Fitting an antibody Fv to a bacterial DUF2442 domain-containing protein

How does an antibody grip a surface where oily and charged groups lie side by side? This site mixes tyrosines, prolines and leucines with an arginine and several acids. Covering the nonpolar parts can pay, but any polar group stripped of water needs a new partner.

Target sequence: MNPRVVEAVCHDNLTISLTFSNGERRKFDVRPYLQYPVYTPLASVPYFLQGKASHGTVEWPNEEDFCPDTLYLESVPDMNSPLGNAA

Starting Fv: VH: QVQLVQSGAEVKKPGASVKVSCKASGYTFTSGFTSWVRQAPGQGLEWMGVIDPRGKVYYAQKLQGRVTMTTDTSTSTAYMELRSLRSDDTAVYYCARHTHRNRIVWGQGTTVTVSS VL: DIQMTQSPSSLSASVGDRVTITCRASEDIYILLSWYQQKPGKAPKLLIYAADSLQTGVPSRFSGSGSGTDFTLTISSLQPEDFATYYCQQPKGDRTFGQGTKLEIK

Predicted starting complex, target first:
Amino acid sequence: MNPRVVEAVCHDNLTISLTFSNGERRKFDVRPYLQYPVYTPLASVPYFLQGKASHGTVEWPNEEDFCPDTLYLESVPDMNSPLGNAA
Amino acid sequence: QVQLVQSGAEVKKPGASVKVSCKASGYTFTSGFTSWVRQAPGQGLEWMGVIDPRGKVYYAQKLQGRVTMTTDTSTSTAYMELRSLRSDDTAVYYCARHTHRNRIVWGQGTTVTVSS
Amino acid sequence: DIQMTQSPSSLSASVGDRVTITCRASEDIYILLSWYQQKPGKAPKLLIYAADSLQTGVPSRFSGSGSGTDFTLTISSLQPEDFATYYCQQPKGDRTFGQGTKLEIK
């Protein structure tokens, strides 16, 4: 089972900084997914910024969410993520 | 390398149904979206619908009630069934899969001809 | 329904030319605009998503711009493989494609 989202911060460039249950910090770009009907509301930055970590994924007020595996498999390592004090 | 292989051409009469398959070969993944698009002869592209990684479907409103899209993850195959065929359903039908690392792979197309 | 109007409907150009194609939506679609390329007998290929974002594997000579109702696809230096038909597509509402712009060799 892939790690699940435990923290999420949405940014005005339509990316999400994610912290996963295994401690990994990753970045997910929502823009490739705006072509799909469920995600077209996320093109509005004020609405996008309301996304929050919930139930192992990221959820928005009108119940939009991503498959948890999509968030893990399609995100990239966040090169600024802390590696403890060694970072 | 991922390839999408679609089922062969179909000739149908008005009122019949057609079911087009779209099989991923080579490499299989579980996080993708599968889209269907069609193109009538000499015309532009028409979006038909999409199925998400969890099996939820979104159909073009004009096709609602006539189309069913499904996936079988165990065989990496997507299906599109269009019912109550009319002559204006004559088109090439394409599947596309949005795959790992933001790649989109297309099938070769399936020609469906609907004539009396 | 959101109507998508492409301009021009066809265009002749030479290798090395800078080419622009426009797409206008009948209502505000934010950044919800994709550009596709299609060669005869082949499946379409996504070039640009979210108005200005380059799809993986697409050459950097392709770029998109615009928001709201007016959008542009630009090819900065036309190559022989770029002669094709180009479609814009909006995913808001009923996910409508434009009528297409045929780019031909001069």

All structures and binding effects here are computer predictions, not measurements. Binder residues carry VH or VL and are numbered sequentially along each chain; residues without a chain label belong to the target. Each mutant is compared with the parent sequence, the best design so far.

1. Problem: Should VH S31H, VH R54Q and VL Y49W go into affinity maturation? Solution: No; together they are predicted to undermine binding badly. In CDR-H1, VH S31 hydrogen-bonds to T70 and E74, whereas histidine only leans on C67 and T70. Glutamine gives up the CDR-H2 salt bridge from VH R54 to D65. Tryptophan at the VL framework position still covers R31 and P32, so the lost polar links are plausible culprits.

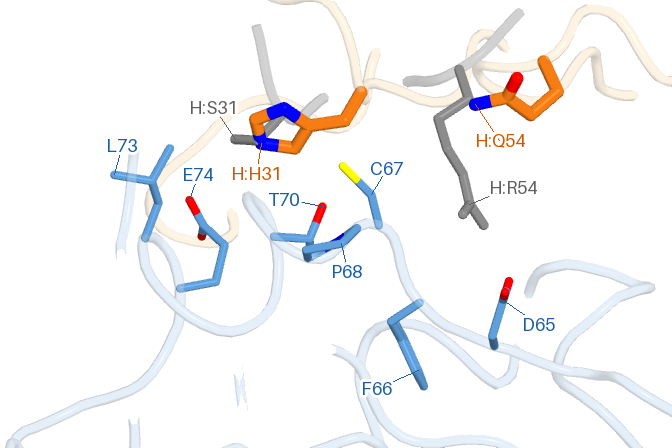
VH S31H and VH R54Q near target D65, C67, T70 and E74, with old side chains gray, new ones orange and target residues blue. Here and below, any dashes link polar atoms that lie close in one sampled model; some don't hold up in repeat predictions, and the text doesn't count them.

2. Problem: Does a mutant with VH H98Q and VL Y49M bind better or worse than the parent sequence? Solution: Much worse, by prediction. VH H98, in CDR-H3, nestles against P32, Y33 and Y36. Glutamine keeps its hydrogen bond to Y36 but misses P32, while methionine in VL lets go of R31. Both substitutions replace rings with flexible chains, which may cover this surface less well.

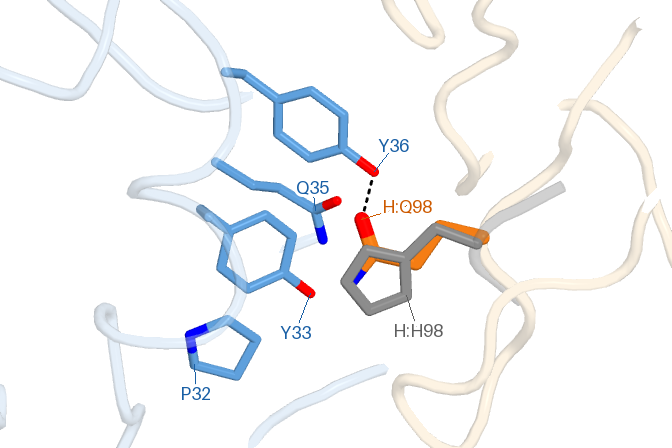
VH H98Q beside target P32, Y33 and Y36.

3. Problem: How do VL L32I and VL Y49D affect the thermodynamic favourability of binding? Solution: The computed favourability falls steeply. In the parent sequence, VL L32 of CDR-L1 meets L34, T40 and A43, and VL Y49 covers R31 and P32. The mutant cannot be placed reliably on the target, so its contacts offer no explanation.

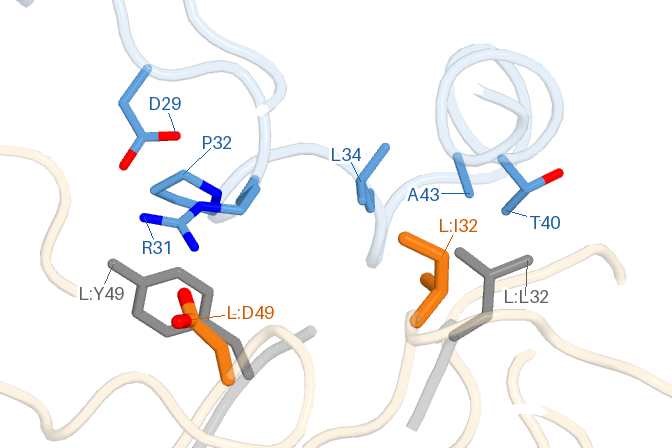
VL L32I and VL Y49D, overlaid on the parent's pose, near target R31, P32, L34, T40 and A43.

4. Problem: Do VH P53W, VH Y58F and VL Y49E give the target a stronger partner? Solution: No, a weaker one in the model. In CDR-H2, tryptophan reaches D65, F66 and C67, where proline only grazed T70, and phenylalanine adds P37 to its V38 contact. But glutamate loses R31, despite their opposite charges, and VH S31 loses its backbone bond to T70. These losses may outweigh the added packing.

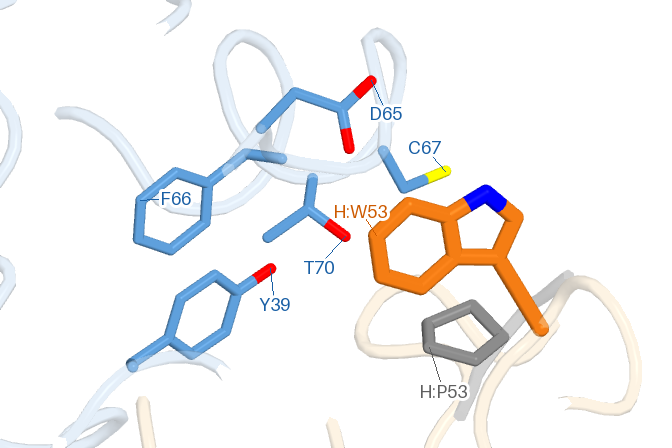
VH P53W beside target D65, F66, C67 and T70.

5. Problem: Could VL L32F, VL Y49F and VL D52L boost affinity? Solution: No, predicted binding drops sharply. VL F49 retains R31 and P32, but VL F32 misses T40, and leucine ends the faint touch of VL D52, in CDR-L2, on R31. The whole pose shifts, and VL P91 also leaves T40. The larger ring at VL 32 may fit poorly, though nothing here isolates it.

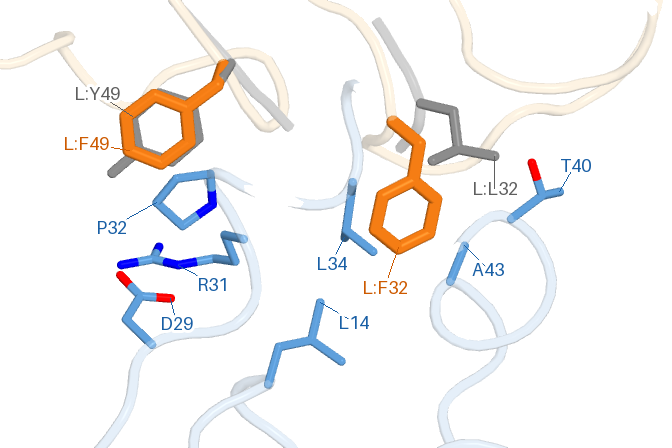
VL L32F and VL Y49F near target R31, P32, L34, T40 and A43.

6. Problem: Do VH N102R, VL Y30Q and VL A50P belong in a maturation round? Solution: No; they appear to damage modelled binding severely. VH N102 in CDR-H3 normally rests on P32 and binds E74 through its backbone, VL A50 touches R31, and VL Y30 brushes A43. No dependable arrangement emerges for the mutant, leaving the cause open.

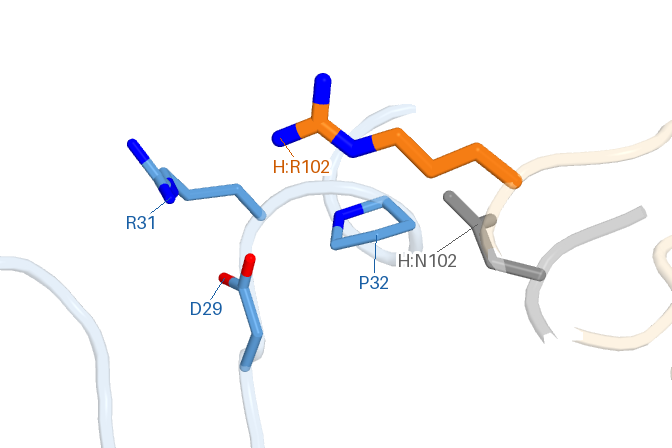
VH N102R near target D29, R31 and P32.

7. Problem: Would ordering the VH F33M, VL Y30F mutant get us a better or worse binder? Solution: Neither; predicted binding is about the same. VH F33, in CDR-H1, contacts Y33, Y36 and Y39, and methionine keeps only Y36. Meanwhile VL F30 settles against A43, VH K56 gains a salt bridge to D65, and the VL A50 backbone bonds to R31. The gains and losses may cancel.

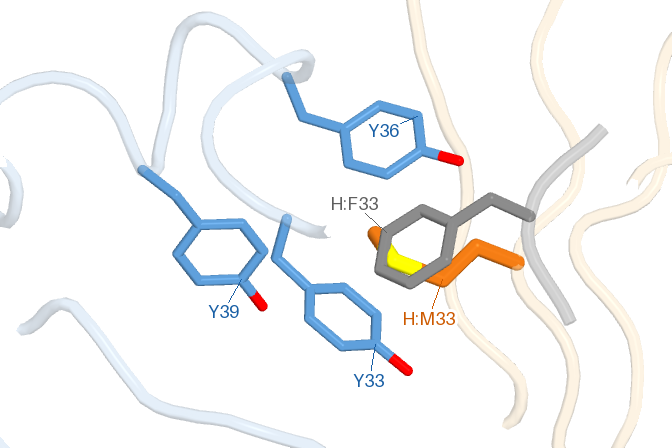
VH F33M facing target Y33, Y36 and Y39.

8. Problem: What do VH N102D and VH I104A do to the favourability of binding? Solution: It goes far down in the calculation. Aspartate stays on P32 but loses the backbone bond to E74, perhaps because the two acids repel. Alanine removes a slight contact with Q35, and VH H98 stops packing against Y36, suggesting a wider disturbance of CDR-H3.

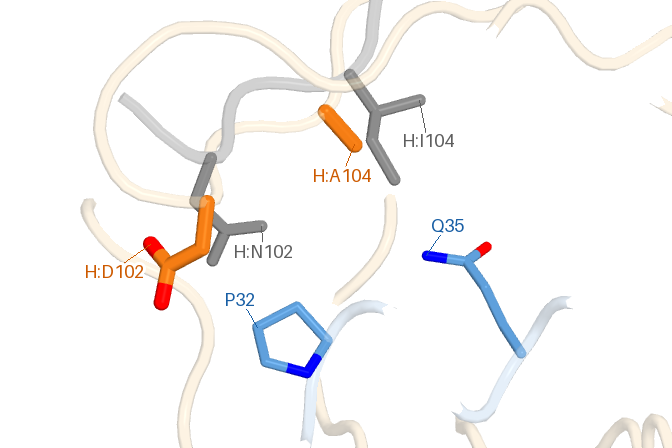
VH N102D and VH I104A near target P32 and Q35.

9. Problem: Is a mutant with VH H100L and VL Y30Q a stronger partner? Solution: Yes, it is predicted to be stronger. In CDR-H3, histidine's hydrogen bond to E74 gives way to leucine lying against L73, and VL Q30 sits closer against A43 than tyrosine did. Nonpolar burial may repay the lost hydrogen bonds, which include those from VH S31 to T70 and VL S53 to R31. Both substitutions enter the parent sequence.

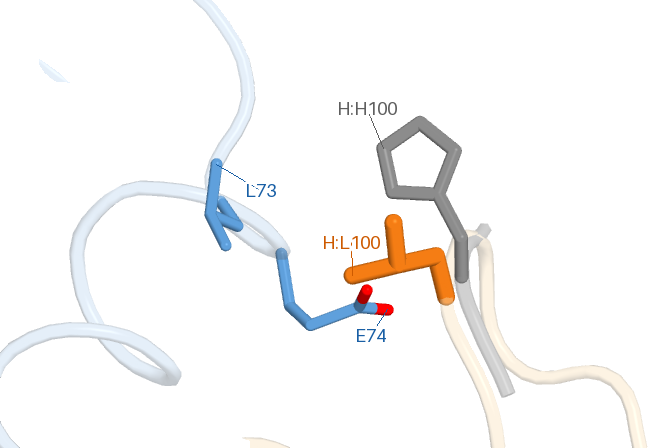
VH H100L beside target L73 and E74.

10. Problem: Could VH P53Y raise affinity? Solution: Yes, it likely does in the model. Proline in this parent contacts C67; tyrosine spreads across D65, F66 and C67 and hydrogen-bonds to D65. A ring with a polar tip seems suited to this partly acidic patch, even though VH F33 slips off Y33. Tryptophan reached the same residues in mutant 4, without that bond and alongside other changes. VH P53Y is carried forward.

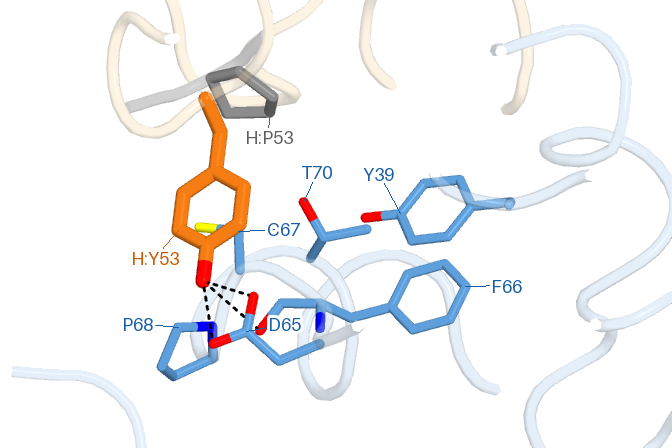
VH P53Y beside target D65, F66 and C67.

11. Problem: Should VH S31G go into affinity maturation? Solution: It is optional; predicted binding seems unaffected. By now the serine only skims T70, and glycine skims C67 and T70. With its earlier hydrogen bonds already gone, this side chain apparently has little to lose. The parent sequence keeps serine.

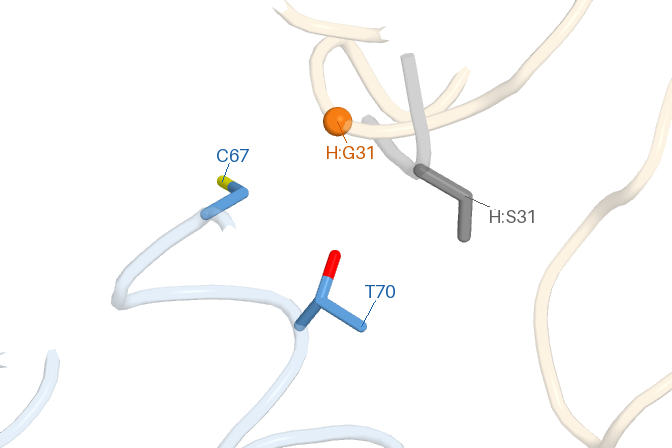
VH S31G near target C67 and T70.

12. Problem: Does the mutant with VH H98I, VH R101K and VL Y49A bind better or worse? Solution: Far worse, according to the prediction. Isoleucine touches Y36 but forfeits the hydrogen bond to it, along with P32 and Y33. Alanine in VL holds neither R31 nor P32. Lysine preserves the CDR-H3 backbone bond to E74, so the two missing rings are the likelier cause.

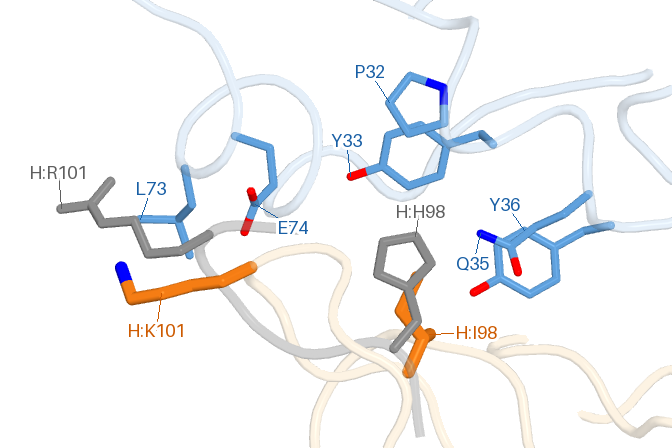
VH H98I and VH R101K near target P32, Y33, Y36 and E74.

13. Problem: How does the favourability of binding respond to VH S31G, VL I31F and VL P91Y? Solution: It is computed to go up. In CDR-L1, phenylalanine extends isoleucine's L34 contact to L14 and A43. In CDR-L3, tyrosine keeps Q35 and exchanges T40 for L34, while VL R95 gains a hydrogen bond to T40. Since VH S31G alone was neutral, the two rings around L34 probably supply the gain, in unknown shares. All three join the parent sequence.

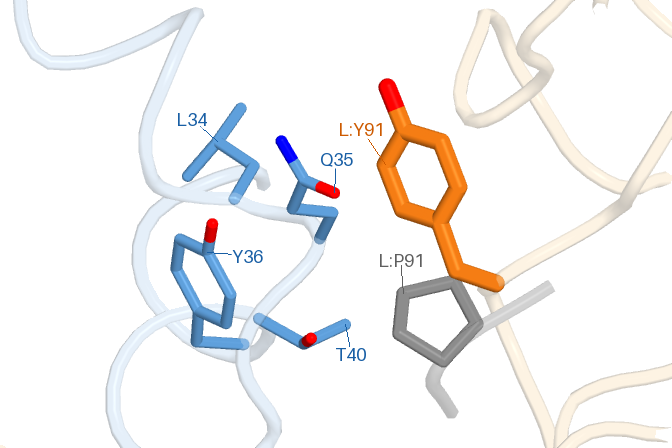
VL P91Y beside target L34, Q35 and T40.

14. Problem: Does VL Q30L make a stronger partner? Solution: No, an equivalent one by prediction. Glutamine now makes only a glancing contact with A43, and leucine makes no lasting contact at all. This CDR-L1 position seems to lie at the rim, where added hydrophobicity buys little. Glutamine stays.

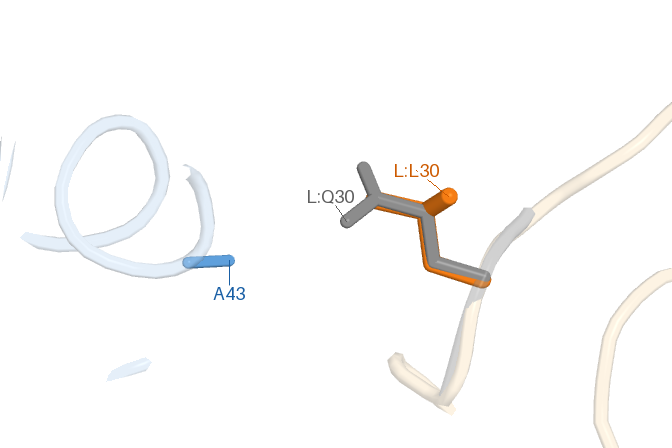
VL Q30L near target A43.

15. Problem: Could VH Y53S, VH L100I and VL L32Q improve affinity? Solution: No, they are expected to reduce it. Serine abandons D65, F66 and C67, isoleucine merely brushes L73 and E74, and glutamine keeps A43 but loses L34. VL R95 also drops its bond to T40. Packing thins at all three positions, and each may contribute.

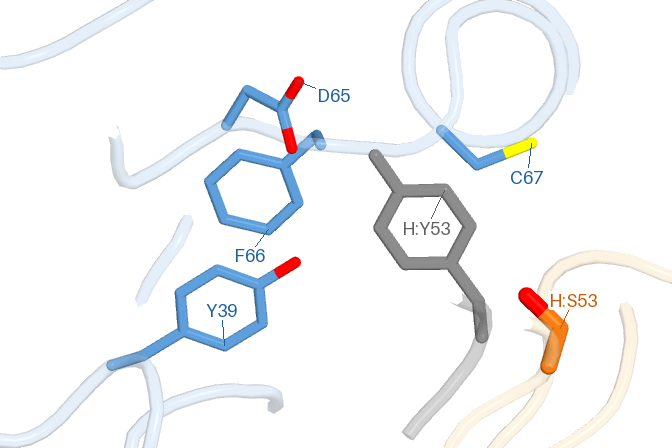
VH Y53S near target D65, F66 and C67.

16. Problem: Are VH L100D and VL Y91L worth taking into maturation? Solution: No; they seem to weaken modelled binding. Aspartate leaves L73 and sits at the fringe of the like-charged E74, while leucine in VL retains Q35 but not L34. VL R95 gains bonds to the backbones of L34 and Y36, yet these apparently cannot make up for uncovering two target leucines.

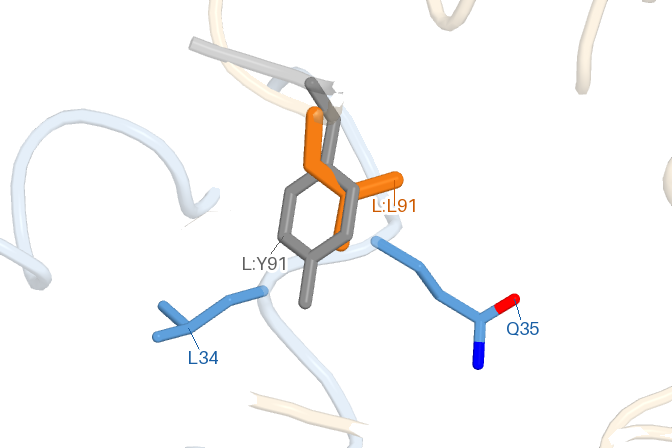
VL Y91L beside target L34 and Q35.

17. Problem: If we order VH R101S, VL Y49S and VL R95Y together, is binding better or worse? Solution: Worse; predicted binding drops. VH S101 keeps the backbone bond to E74, but VL S49 scarcely reaches R31 and P32. VL Y95, in CDR-L3, retains P37 and the bond to the Q35 backbone while losing the bond to T40. The VL changes are therefore the more plausible cause.

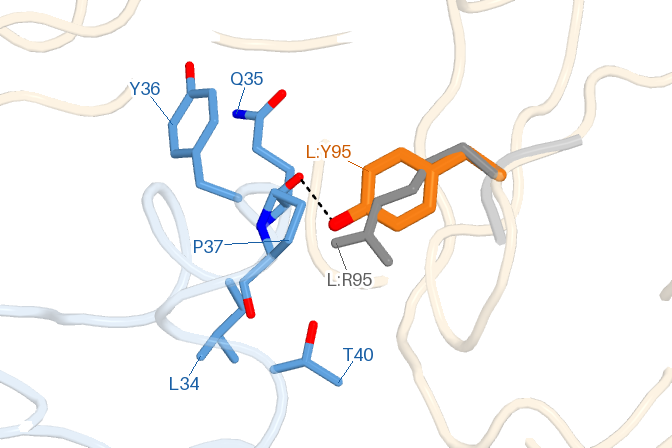
VL R95Y near target Q35, P37 and T40.

18. Problem: How do VH S35Q and VH R101D affect the favourability of binding? Solution: It is essentially unchanged in the calculation. Glutamine in CDR-H1 adds only a light touch on Q35 to serine's on Y36. Aspartate brings a like charge near E74, yet the backbone bond survives, as it did with lysine and serine. The main chain seems to do the work at VH 101. Neither substitution is kept.

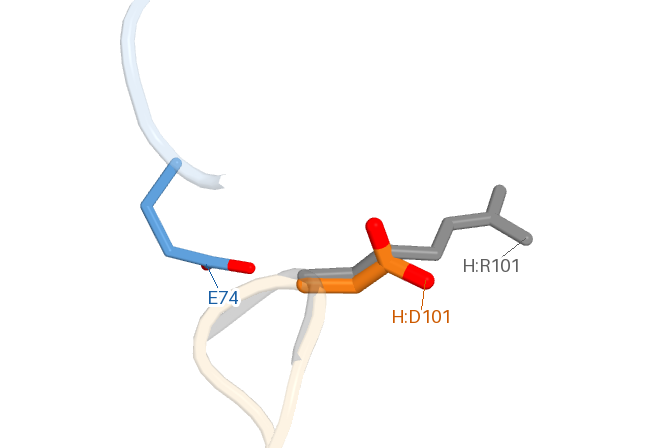
VH R101D beside target E74.

The best design overall is mutant 13, which combines VH S31G, P53Y and H100L with VL Y30Q, I31F and P91Y. It is predicted to bind far better than the starting Fv, with a confidently modelled interface.

Final Fv: VH: QVQLVQSGAEVKKPGASVKVSCKASGYTFTGGFTSWVRQAPGQGLEWMGVIDYRGKVYYAQKLQGRVTMTTDTSTSTAYMELRSLRSDDTAVYYCARHTLRNRIVWGQGTTVTVSS VL: DIQMTQSPSSLSASVGDRVTITCRASEDIQFLLSWYQQKPGKAPKLLIYAADSLQTGVPSRFSGSGSGTDFTLTISSLQPEDFATYYCQQYKGDRTFGQGTKLEIK

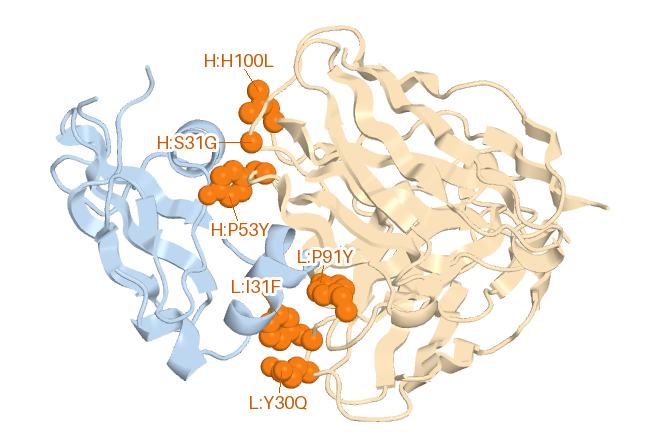
The final complex, with the target pale blue, the binder pale orange and side chains that differ from the start as orange spheres.

What, then, does this target want? The predictions favor broad nonpolar coverage with well-placed hydrogen bonds. The clearest case is tyrosine at VH 53, spanning D65, F66 and C67. They also favor leucine at VH 100 against L73, and rings at VL 31 and VL 91 beside VL L32, all surrounding L34.

The central stretch from R31 to Y39 is covered by VH F33, VH H98 and VL Y49, with VH W47, V50 and Y58 around P37. Polar support comes from VH R54 to D65, VL R95 to Q35 and T40, and the backbones of VH 101 and 102 to E74. VH 31, VH 101 and VL 30 appear tolerant of the side chains tried on the later parents.

The predictions discourage shrinking the contact rings, placing acids at VH 100 or 102, and replacing VH H98, VL L32 or VL Y49. Every mutant altering one of those last three fared worse, though always with other substitutions, so their individual importance remains an inference.